# Designing a minibinder against Nocardia RNA polymerase subunit beta

The target is DNA-directed RNA polymerase subunit beta from Nocardia, possibly a single domain of it.

Target sequence: MHAPADAIHRYHYYRHACGLPCFVDREAHRIVLRAGSPVGAVTMPEQWGESVRNRLIHQGLRGPIVWHRSRRWTFLTRAEPPELSGDHVIAARLMRLSASIVPAGGEFALPGPADELAGFRRWVVPPRDPYRPNMTTIVETLLDYSAKAVRR

Starting minibinder: MYDIEFKLTDEYIFQTEYDEEGETFSYLFVKDGIVKARIEILLEQFTEEQIQEDLDLIREHPEYFVDI

Predicted structure:
Amino acid sequence: MHAPADAIHRYHYYRHACGLPCFVDREAHRIVLRAGSPVGAVTMPEQWGESVRNRLIHQGLRGPIVWHRSRRWTFLTRAEPPELSGDHVIAARLMRLSASIVPAGGEFALPGPADELAGFRRWVVPPRDPYRPNMTTIVETLLDYSAKAVRR
Amino acid sequence: MYDIEFKLTDEYIFQTEYDEEGETFSYLFVKDGIVKARIEILLEQFTEEQIQEDLDLIREHPEYFVDI
């Protein structure tokens, strides 16, 4: 059991310290973020996520990453750039890796106290400031692995 | 839930699968009754329009997803 005040403190932190324009869904007791400007998101299986995170940390690009119960990671990024928008070949390559760019308008939960207690979501890398990497950096890093492995 | 299914190629059938825990929606590529590949998405992160765009791409370009 957990108190609503903890979720509200987390919500204020995300908005004011981390630059995440989230809102509270009171019926679900969730903190929700809508993908688009200024926040983009790329979702991938945990195995790929670990590889991408490790590469980015070596480059000093430590942005927020959410773990989901389905063993998927969502990388929070800057907004989707025009060079990725509408590129069917890139979209297909990402889908073959079970990865996706979260579309503009797509909503998803950020980890809140209830989610963490229930084991639905947690931070792999928590936000601490407004920094987020460019989406292109995440996508290109992930696609480098597509030339090296085929998974079924 | 959603029961999307169509013949993708002479050898493959495409199907969808919804996780009743409400977290994921899967695109399944089935050959000889066996799921050979699975693409999993988080429904909370995708619109119905984006899902339809995915389905259109899969239907129109199966060669991007399965070996022919």
């Amino acid at each position: 059991m957990h108190a609503p005040a903890d979720a509200i403190h987390r919500y204020h932190y995300y908005r004011h310290a981390c630059g995440l324009p989230c809102f509270v869904d009171r019926e679900a007791h969730r903190i929700v973020l809508r993908a688009g400007s200024p926040v983009g998101a790329v979702t991938m299986p945990e195995q790929w996520g670990e590889s991408v995170r490790n590469r980015l940390i070596h480059q000093g690009l430590r942005g927020p990453i959410v773990w989901h119960r389905s063993r998927r990671w969502t990388f929070l990024t800057r907004a989707e750039p025009p060079e990725l928008s509408g590129d069917h070949v890139i979209a297909a390559r990402l889908m073959r890796l079970s990865a996706s760019i979260v579309p503009a308008g797509g909503e998803f939960a950020l980890p809140g106290p209830a989610d963490e207690l229930a084991g639905f979501r947690r931070w792999v890398v928590p936000p601490r400031d407004p920094y987020r990497p460019n989406m292109t950096t995440i996508v290109e890093t992930l696609l480098d692995y597509s030339a090296k492995a085929v998974r079924r | 839930m959603y029961d999307i299914e169509f013949k993708l190629t002479d050898e493959y059938i495409f199907q969808t699968e919804y996780d009743e825990e409400g977290e994921t929606f899967s695109y399944l590529f089935v050959k000889d009754g066996i799921v050979k590949a699975r693409i999993e998405i988080l429904l909370e992160q995708f619109t119905e329009e984006q899902i339809q765009e995915d389905l259109d791409l899969i239907r129109e370009h199966p060669e991007y997803f399965v070996d022919i």

Every structure and effect described here is a computed prediction, not a measurement.

## Trial 1: E23K

Does the E23K variant hold onto the target as well as the starting design? No, it is predicted to hold on less well.

The binder's Glu23 lies on its third strand and makes no consistent contact with the target, yet with lysine there the complex cannot be modelled reliably. No lost contact explains this, although the arginine-rich target may disfavor the switch from negative to positive charge. The starting design remains the baseline, the best design so far.

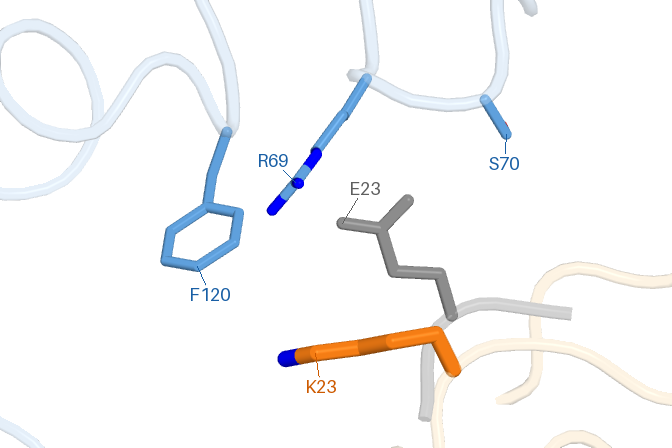
E23K overlaid on the earlier pose near the target's Arg69, Ser70 and Phe120, with the old side chain gray, the new one orange and target residues blue. In every panel, a dashed line is a polar contact in that particular model; the text follows the consensus of the predictions, so the two can differ.

## Trial 2: L42K

Which way does L42K shift affinity for the target? Downward; affinity likely drops.

Leu42, on the binder's fourth strand, rests against the target's His68 and Arg72. The lysine variant has no dependable binding pose. Leucine can lie along the hydrocarbon part of an arginine, whereas lysine probably brings two positive charges too close. Leu42 stays.

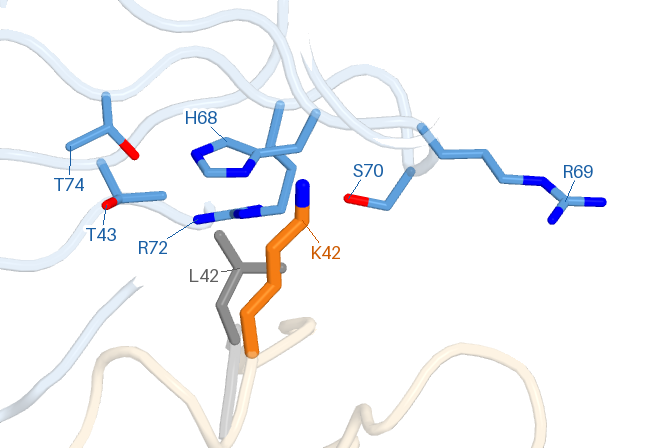
L42K overlaid on the earlier pose, with the target's His68, Arg69 and Arg72.

## Trial 3: Q45V

Does binding rise after Q45V? No, predicted binding stays about flat.

Gln45, in a binder loop, hydrogen-bonds to the target's Thr43 and Thr74, touches Val102 and Phe108, and pairs its backbone with that of Glu107. Valine keeps only the nonpolar contacts, while hydrogen bonds elsewhere rearrange. The bonds to the threonines therefore seem dispensable. The baseline is unchanged.

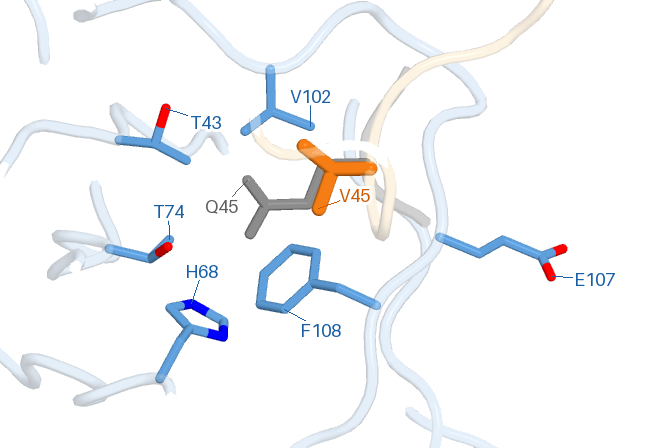
Q45V among the target's Thr43, Thr74, Val102, Glu107 and Phe108.

## Trial 4: E44M

Is the target held as firmly after E44M? Yes, and the prediction is that it is held more firmly.

The binder's loop residue Glu44 forms salt bridges with the target's Arg30 and Arg121, touches Phe108 and makes a backbone hydrogen bond with Glu107. Methionine gives up the salt bridges but keeps the backbone bond and settles against Val32, Glu107 and Phe108. Elsewhere, the binder's Tyr27 reaches the target's Met95 and its Glu40 gains bonds to Arg72 and Ser98, though its Phe46 leaves Pro103.

Exposed salt bridges compete with water, so covering nonpolar surface with a flexible side chain may be worth more here. E44M joins the baseline.

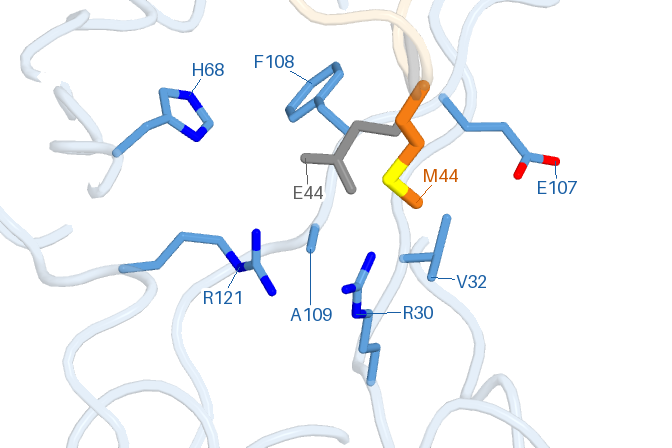
E44M with the target's Arg30, Val32, Glu107, Phe108 and Arg121.

## Trial 5: Q45N

In which direction does Q45N move affinity? Neither; affinity is likely about the same.

Asparagine is one carbon shorter than the binder's Gln45. It loses the target's Thr43, Thr74 and Phe108, but still touches Val102 and hydrogen-bonds to the backbone of Glu107. The binder's Phe46 also regains the target's Pro103. Gains and losses appear to cancel, and the baseline keeps glutamine.

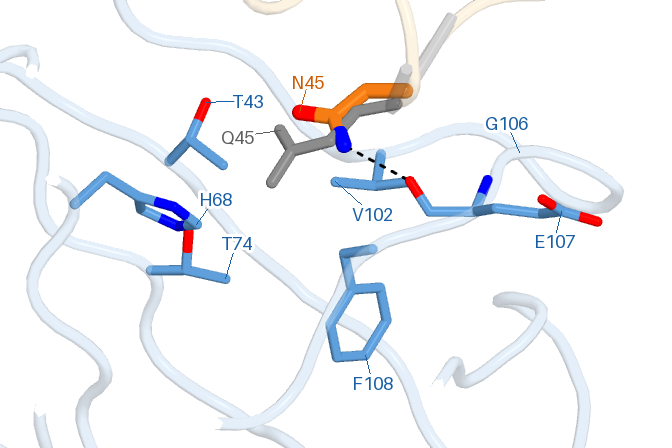
Q45N beside the target's Thr43, Thr74, Val102, Glu107 and Phe108.

## Trial 6: Q45L

Does Q45L strengthen binding? No, predicted binding falls sharply.

The hydrogen bonds and packing of the binder's Gln45 give way to a complex with no reliable arrangement. Valine was tolerated in the starting design, so losing polarity is unlikely to be the whole reason. Leucine's bulkier branched end may fit poorly by the target's Val102 and Phe108. It is not carried forward.

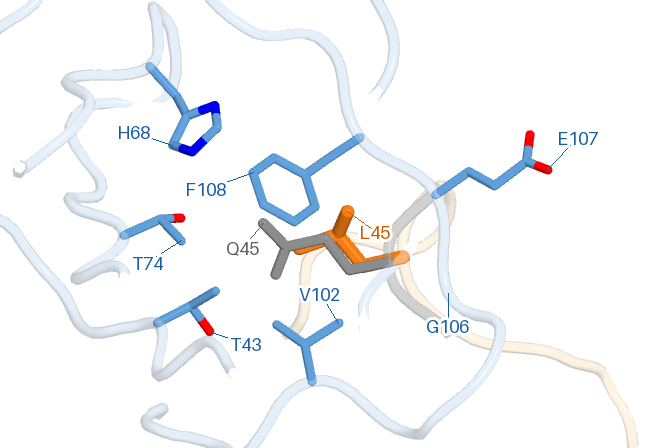
Q45L with the target's Thr43, Thr74, Val102 and Phe108.

## Trial 7: F65Y

Does the F65Y variant grip the target as well as the baseline? No, its predicted grip is far weaker.

Phe65, in a loop near the binder's C-terminus, lies against Ala92 and Met95 on a target helix. Tyrosine adds only a hydroxyl, yet no trustworthy pose emerges. That group may lack room or a hydrogen-bond partner in this nonpolar setting. Phe65 is retained.

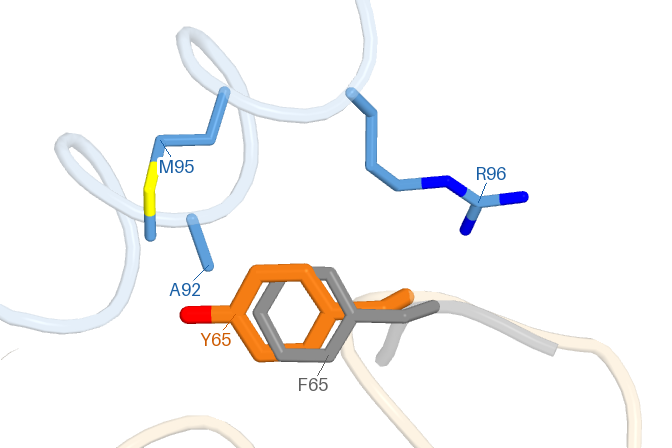
F65Y next to the target's Ala92, Met95 and Arg96.

## Trial 8: Q45D

What does Q45D do to affinity? It likely lowers it a great deal.

With aspartate replacing the binder's Gln45, the binder can no longer be placed with confidence. The similarly sized asparagine was tolerated, which points to chemistry over size. Aspartate cannot donate a side-chain hydrogen bond, and it would put a charge near the target's Val102 and acidic Glu107. The baseline stands.

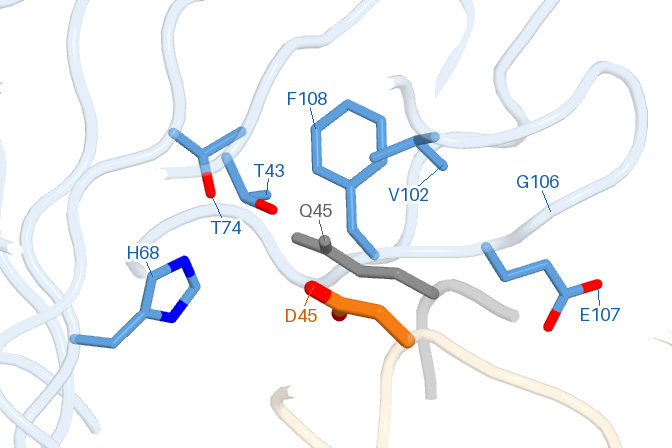
Q45D near the target's Thr43, Thr74, Val102 and Glu107.

## Trial 9: D54Q

Does binding go up with D54Q? Yes, it is predicted to rise.

Asp54, on the binder's helix, touches the target's Met95, and glutamine does too. A longer, neutral side chain plausibly makes a better neighbor for methionine than a carboxylate does.

The effect may also be indirect. The binder's Phe46 recovers the target's Pro103, and its Gln50 bonds to the backbone of Ala104. Against that, backbone hydrogen bonds from the binder's Arg38 and Met44 to the target's Ser98 and Glu107, respectively, disappear. The baseline now carries E44M and D54Q.

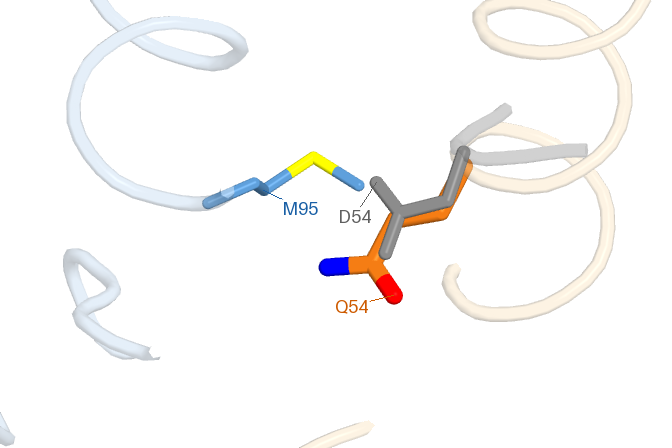
D54Q against the target's Met95.

## Trial 10: E40L

Does the binder hold on just as well with E40L? No, it is expected to hold on less well.

Glu40, on the binder's fourth strand, makes backbone hydrogen bonds to the target's Arg72 and Ser98, plus a salt bridge with Arg72. Leucine preserves the backbone bonds but can only lean on the arginine. The binder's Met44 recovers its backbone bond to the target's Glu107, evidently without making up the loss. This charge pair seems worth having, and Glu40 stays.

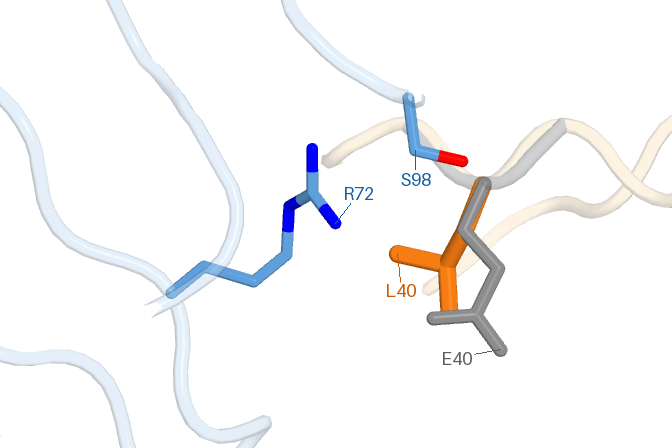
E40L with the target's Arg72 and Ser98.

## Trial 11: Q45K

Which way does affinity go with Q45K? Downward; it likely drops steeply.

Lysine in place of the binder's Gln45 leaves no credible pose, so none of glutamine's contacts can be confirmed. Both charges have now fared badly here, suggesting that the site by the target's Val102 and Phe108 prefers a neutral residue of limited bulk. The substitution is dropped.

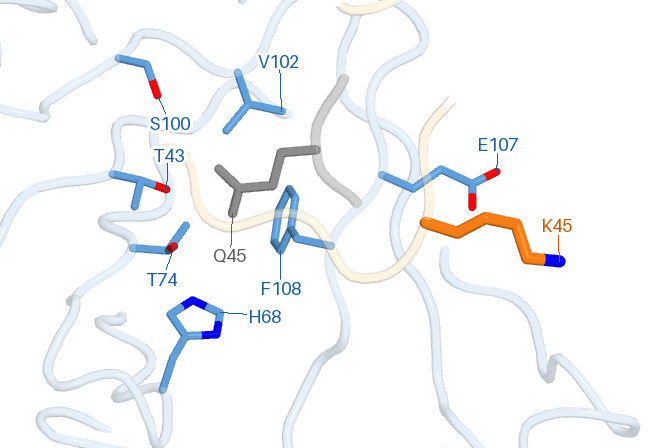
Q45K overlaid on the earlier pose, with the target's Thr43, Val102, Glu107 and Phe108.

## Trial 12: F46Y

Is binding stronger after F46Y? No, it is predicted to be much weaker.

The binder's loop residue Phe46 sits against the target's Ser100 and Pro103. Tyrosine keeps the proline contact and replaces packing against Ser100 with a hydrogen bond. These contacts do not explain so large a drop, but they show that an added hydrogen bond need not help. The baseline keeps Phe46.

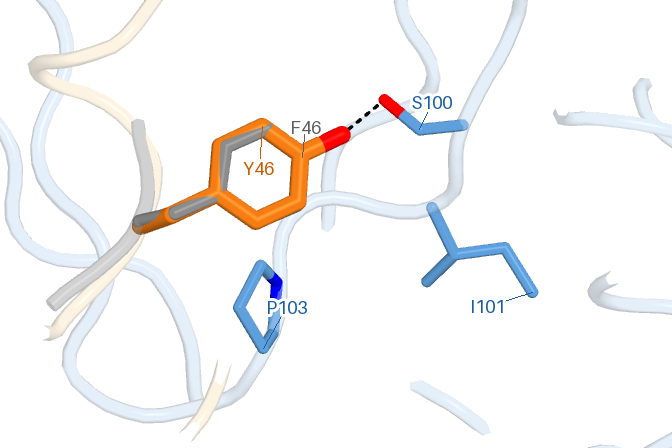
F46Y beside the target's Ser100, Ile101 and Pro103.

## Trial 13: L42D

Does the L42D variant keep the baseline's hold on the target? No, its modelled hold is far poorer.

In this baseline, the binder's Leu42 nestles against the target's Thr43, His68 and Arg72. Aspartate makes no lasting contact, even with that arginine nearby. The binder also loses Glu23's salt bridge to the target's Arg30, Glu40's backbone bond to Arg72 and Phe46's contact with Ser100. Since lysine was also unfavorable, the position probably needs nonpolar bulk more than either charge. Leu42 remains.

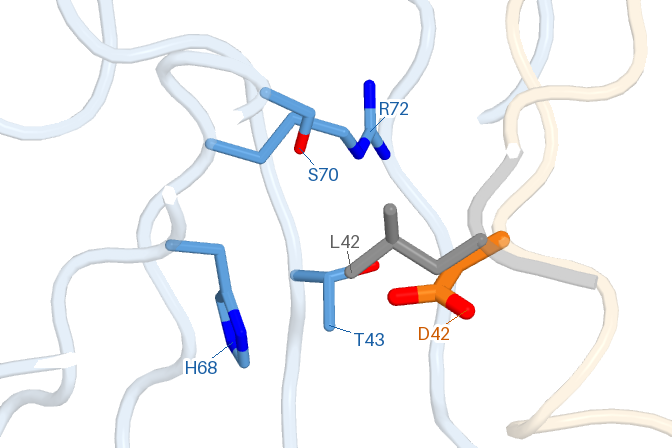
L42D with the target's Thr43, His68, Ser70 and Arg72.

## Trial 14: I39M

How does I39M shift affinity? Hardly at all; affinity is likely unchanged.

Ile39, on the binder's fourth strand, contacts the target's Met95 and Arg96, and methionine does the same. The binder's Tyr64 and Phe65 gain contacts along that target helix, while its Gln45 loses the backbone bond to Glu107. Either nonpolar shape seems to serve, and the baseline keeps isoleucine.

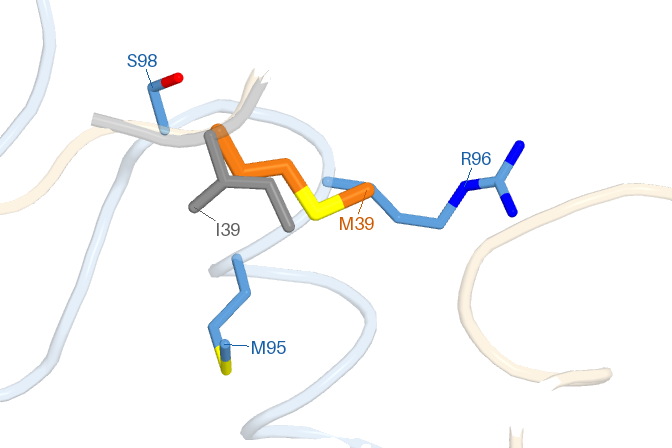
I39M near the target's Met95, Arg96 and Ser98.

## Trial 15: Q45N

Does binding rise after Q45N, with D54Q now present? Yes, the prediction is that it rises.

As in trial 5, the binder's Asn45 gives up the target's Thr43, Thr74 and Phe108, touches Val102 and bonds to the backbone of Glu107. This time, the binder's Met44 also regains the backbone bond to Glu107 that vanished with D54Q. The shorter amide may let the loop sit better against this target strand, so a substitution's value can depend on its background. Q45N joins the baseline.

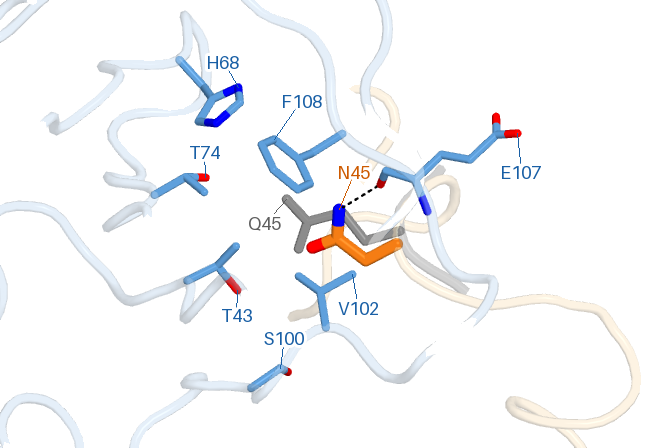
Q45N with the target's Thr43, Thr74, Val102, Glu107 and Phe108.

## Trial 16: E40P

Does the E40P variant hold the target as tightly as before? No, its predicted hold is looser.

The binder's Glu40 has a salt bridge with the target's Arg72 and a backbone hydrogen bond to Ser98. Proline loses both and merely touches Ser98. The binder's Glu21, Leu42 and Phe46 also lose the target's Arg69, His68 and Ser100, respectively. Like leucine, proline removes the charge, and its ring and missing backbone NH may further disturb the strand. Glu40 is kept.

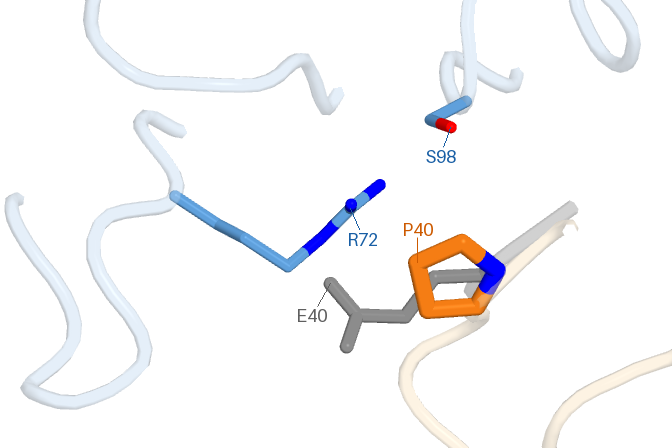
E40P beside the target's Arg72 and Ser98.

## Trial 17: Q50S

Does Q50S push affinity up or down? Neither; it likely stays about level.

Gln50, on the binder's helix, touches the target's Pro103 and hydrogen-bonds to the backbone of Ala104. The shorter serine keeps just the proline contact, so that hydrogen bond appears to add little. The baseline does not change.

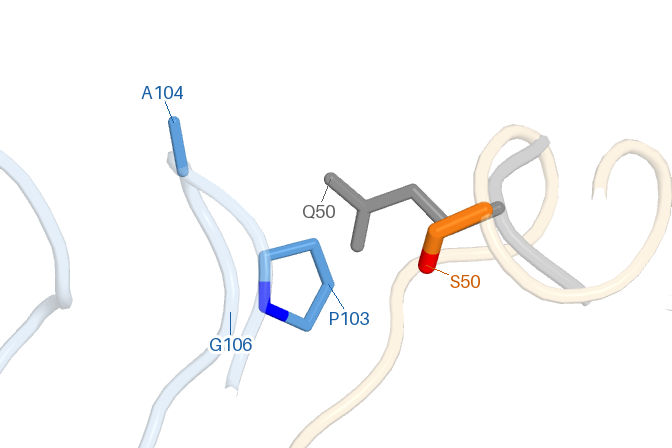
Q50S with the target's Pro103, Ala104 and Gly106.

## Trial 18: Y64Q

Does Y64Q increase binding? No, binding is predicted to fall.

Tyr64, in the binder's C-terminal loop, rests on the target's Ala92 and makes a backbone hydrogen bond to Arg96. Glutamine retains both, though the binder's Glu21 loses its salt bridge with the target's Arg69. The local contacts offer no clear explanation, but an aromatic ring may cover the helix better. Tyr64 stays.

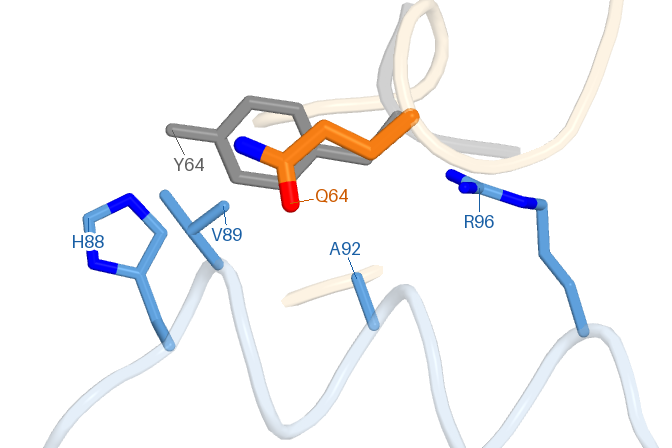
Y64Q by the target's His88, Val89, Ala92 and Arg96.

## The resulting design

Which design comes out best? The one from trial 15, carrying E44M, Q45N and D54Q. It is predicted to bind far better than the starting design, with a confidently modelled interface.

Final sequence: MYDIEFKLTDEYIFQTEYDEEGETFSYLFVKDGIVKARIEILLMNFTEEQIQEQLDLIREHPEYFVDI

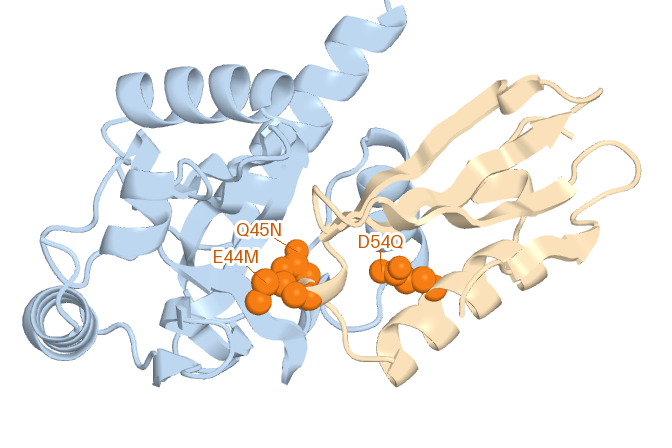
The whole final complex, with the target pale blue, the binder pale orange and the side chains that differ from the start as orange spheres.

## What does this target want from a binder?

Along the binder's fourth strand, the predictions favor a nonpolar residue at 39, glutamate at 40 to pair with the target's Arg72, and leucine at 42 against His68 and Arg72. In the following loop, they favor methionine at 44 over the target's Glu107, Phe108 and Ala109, a compact neutral residue such as asparagine at 45 by Val102, and phenylalanine at 46 on Ser100 and Pro103.

Facing the target helix that bears Ala92 and Met95, they favor glutamine over aspartate at binder position 54, with tyrosine at 64 and phenylalanine at 65. Binder position 50 accepts either glutamine or serine.

The predictions argue against either charge at binder positions 42 and 45, leucine at 45, and tyrosine at 46 or 65. They also disfavor leucine or proline at 40, glutamine at 64, and lysine in place of the binder's Glu23, which pairs with the target's Arg30 in the final model.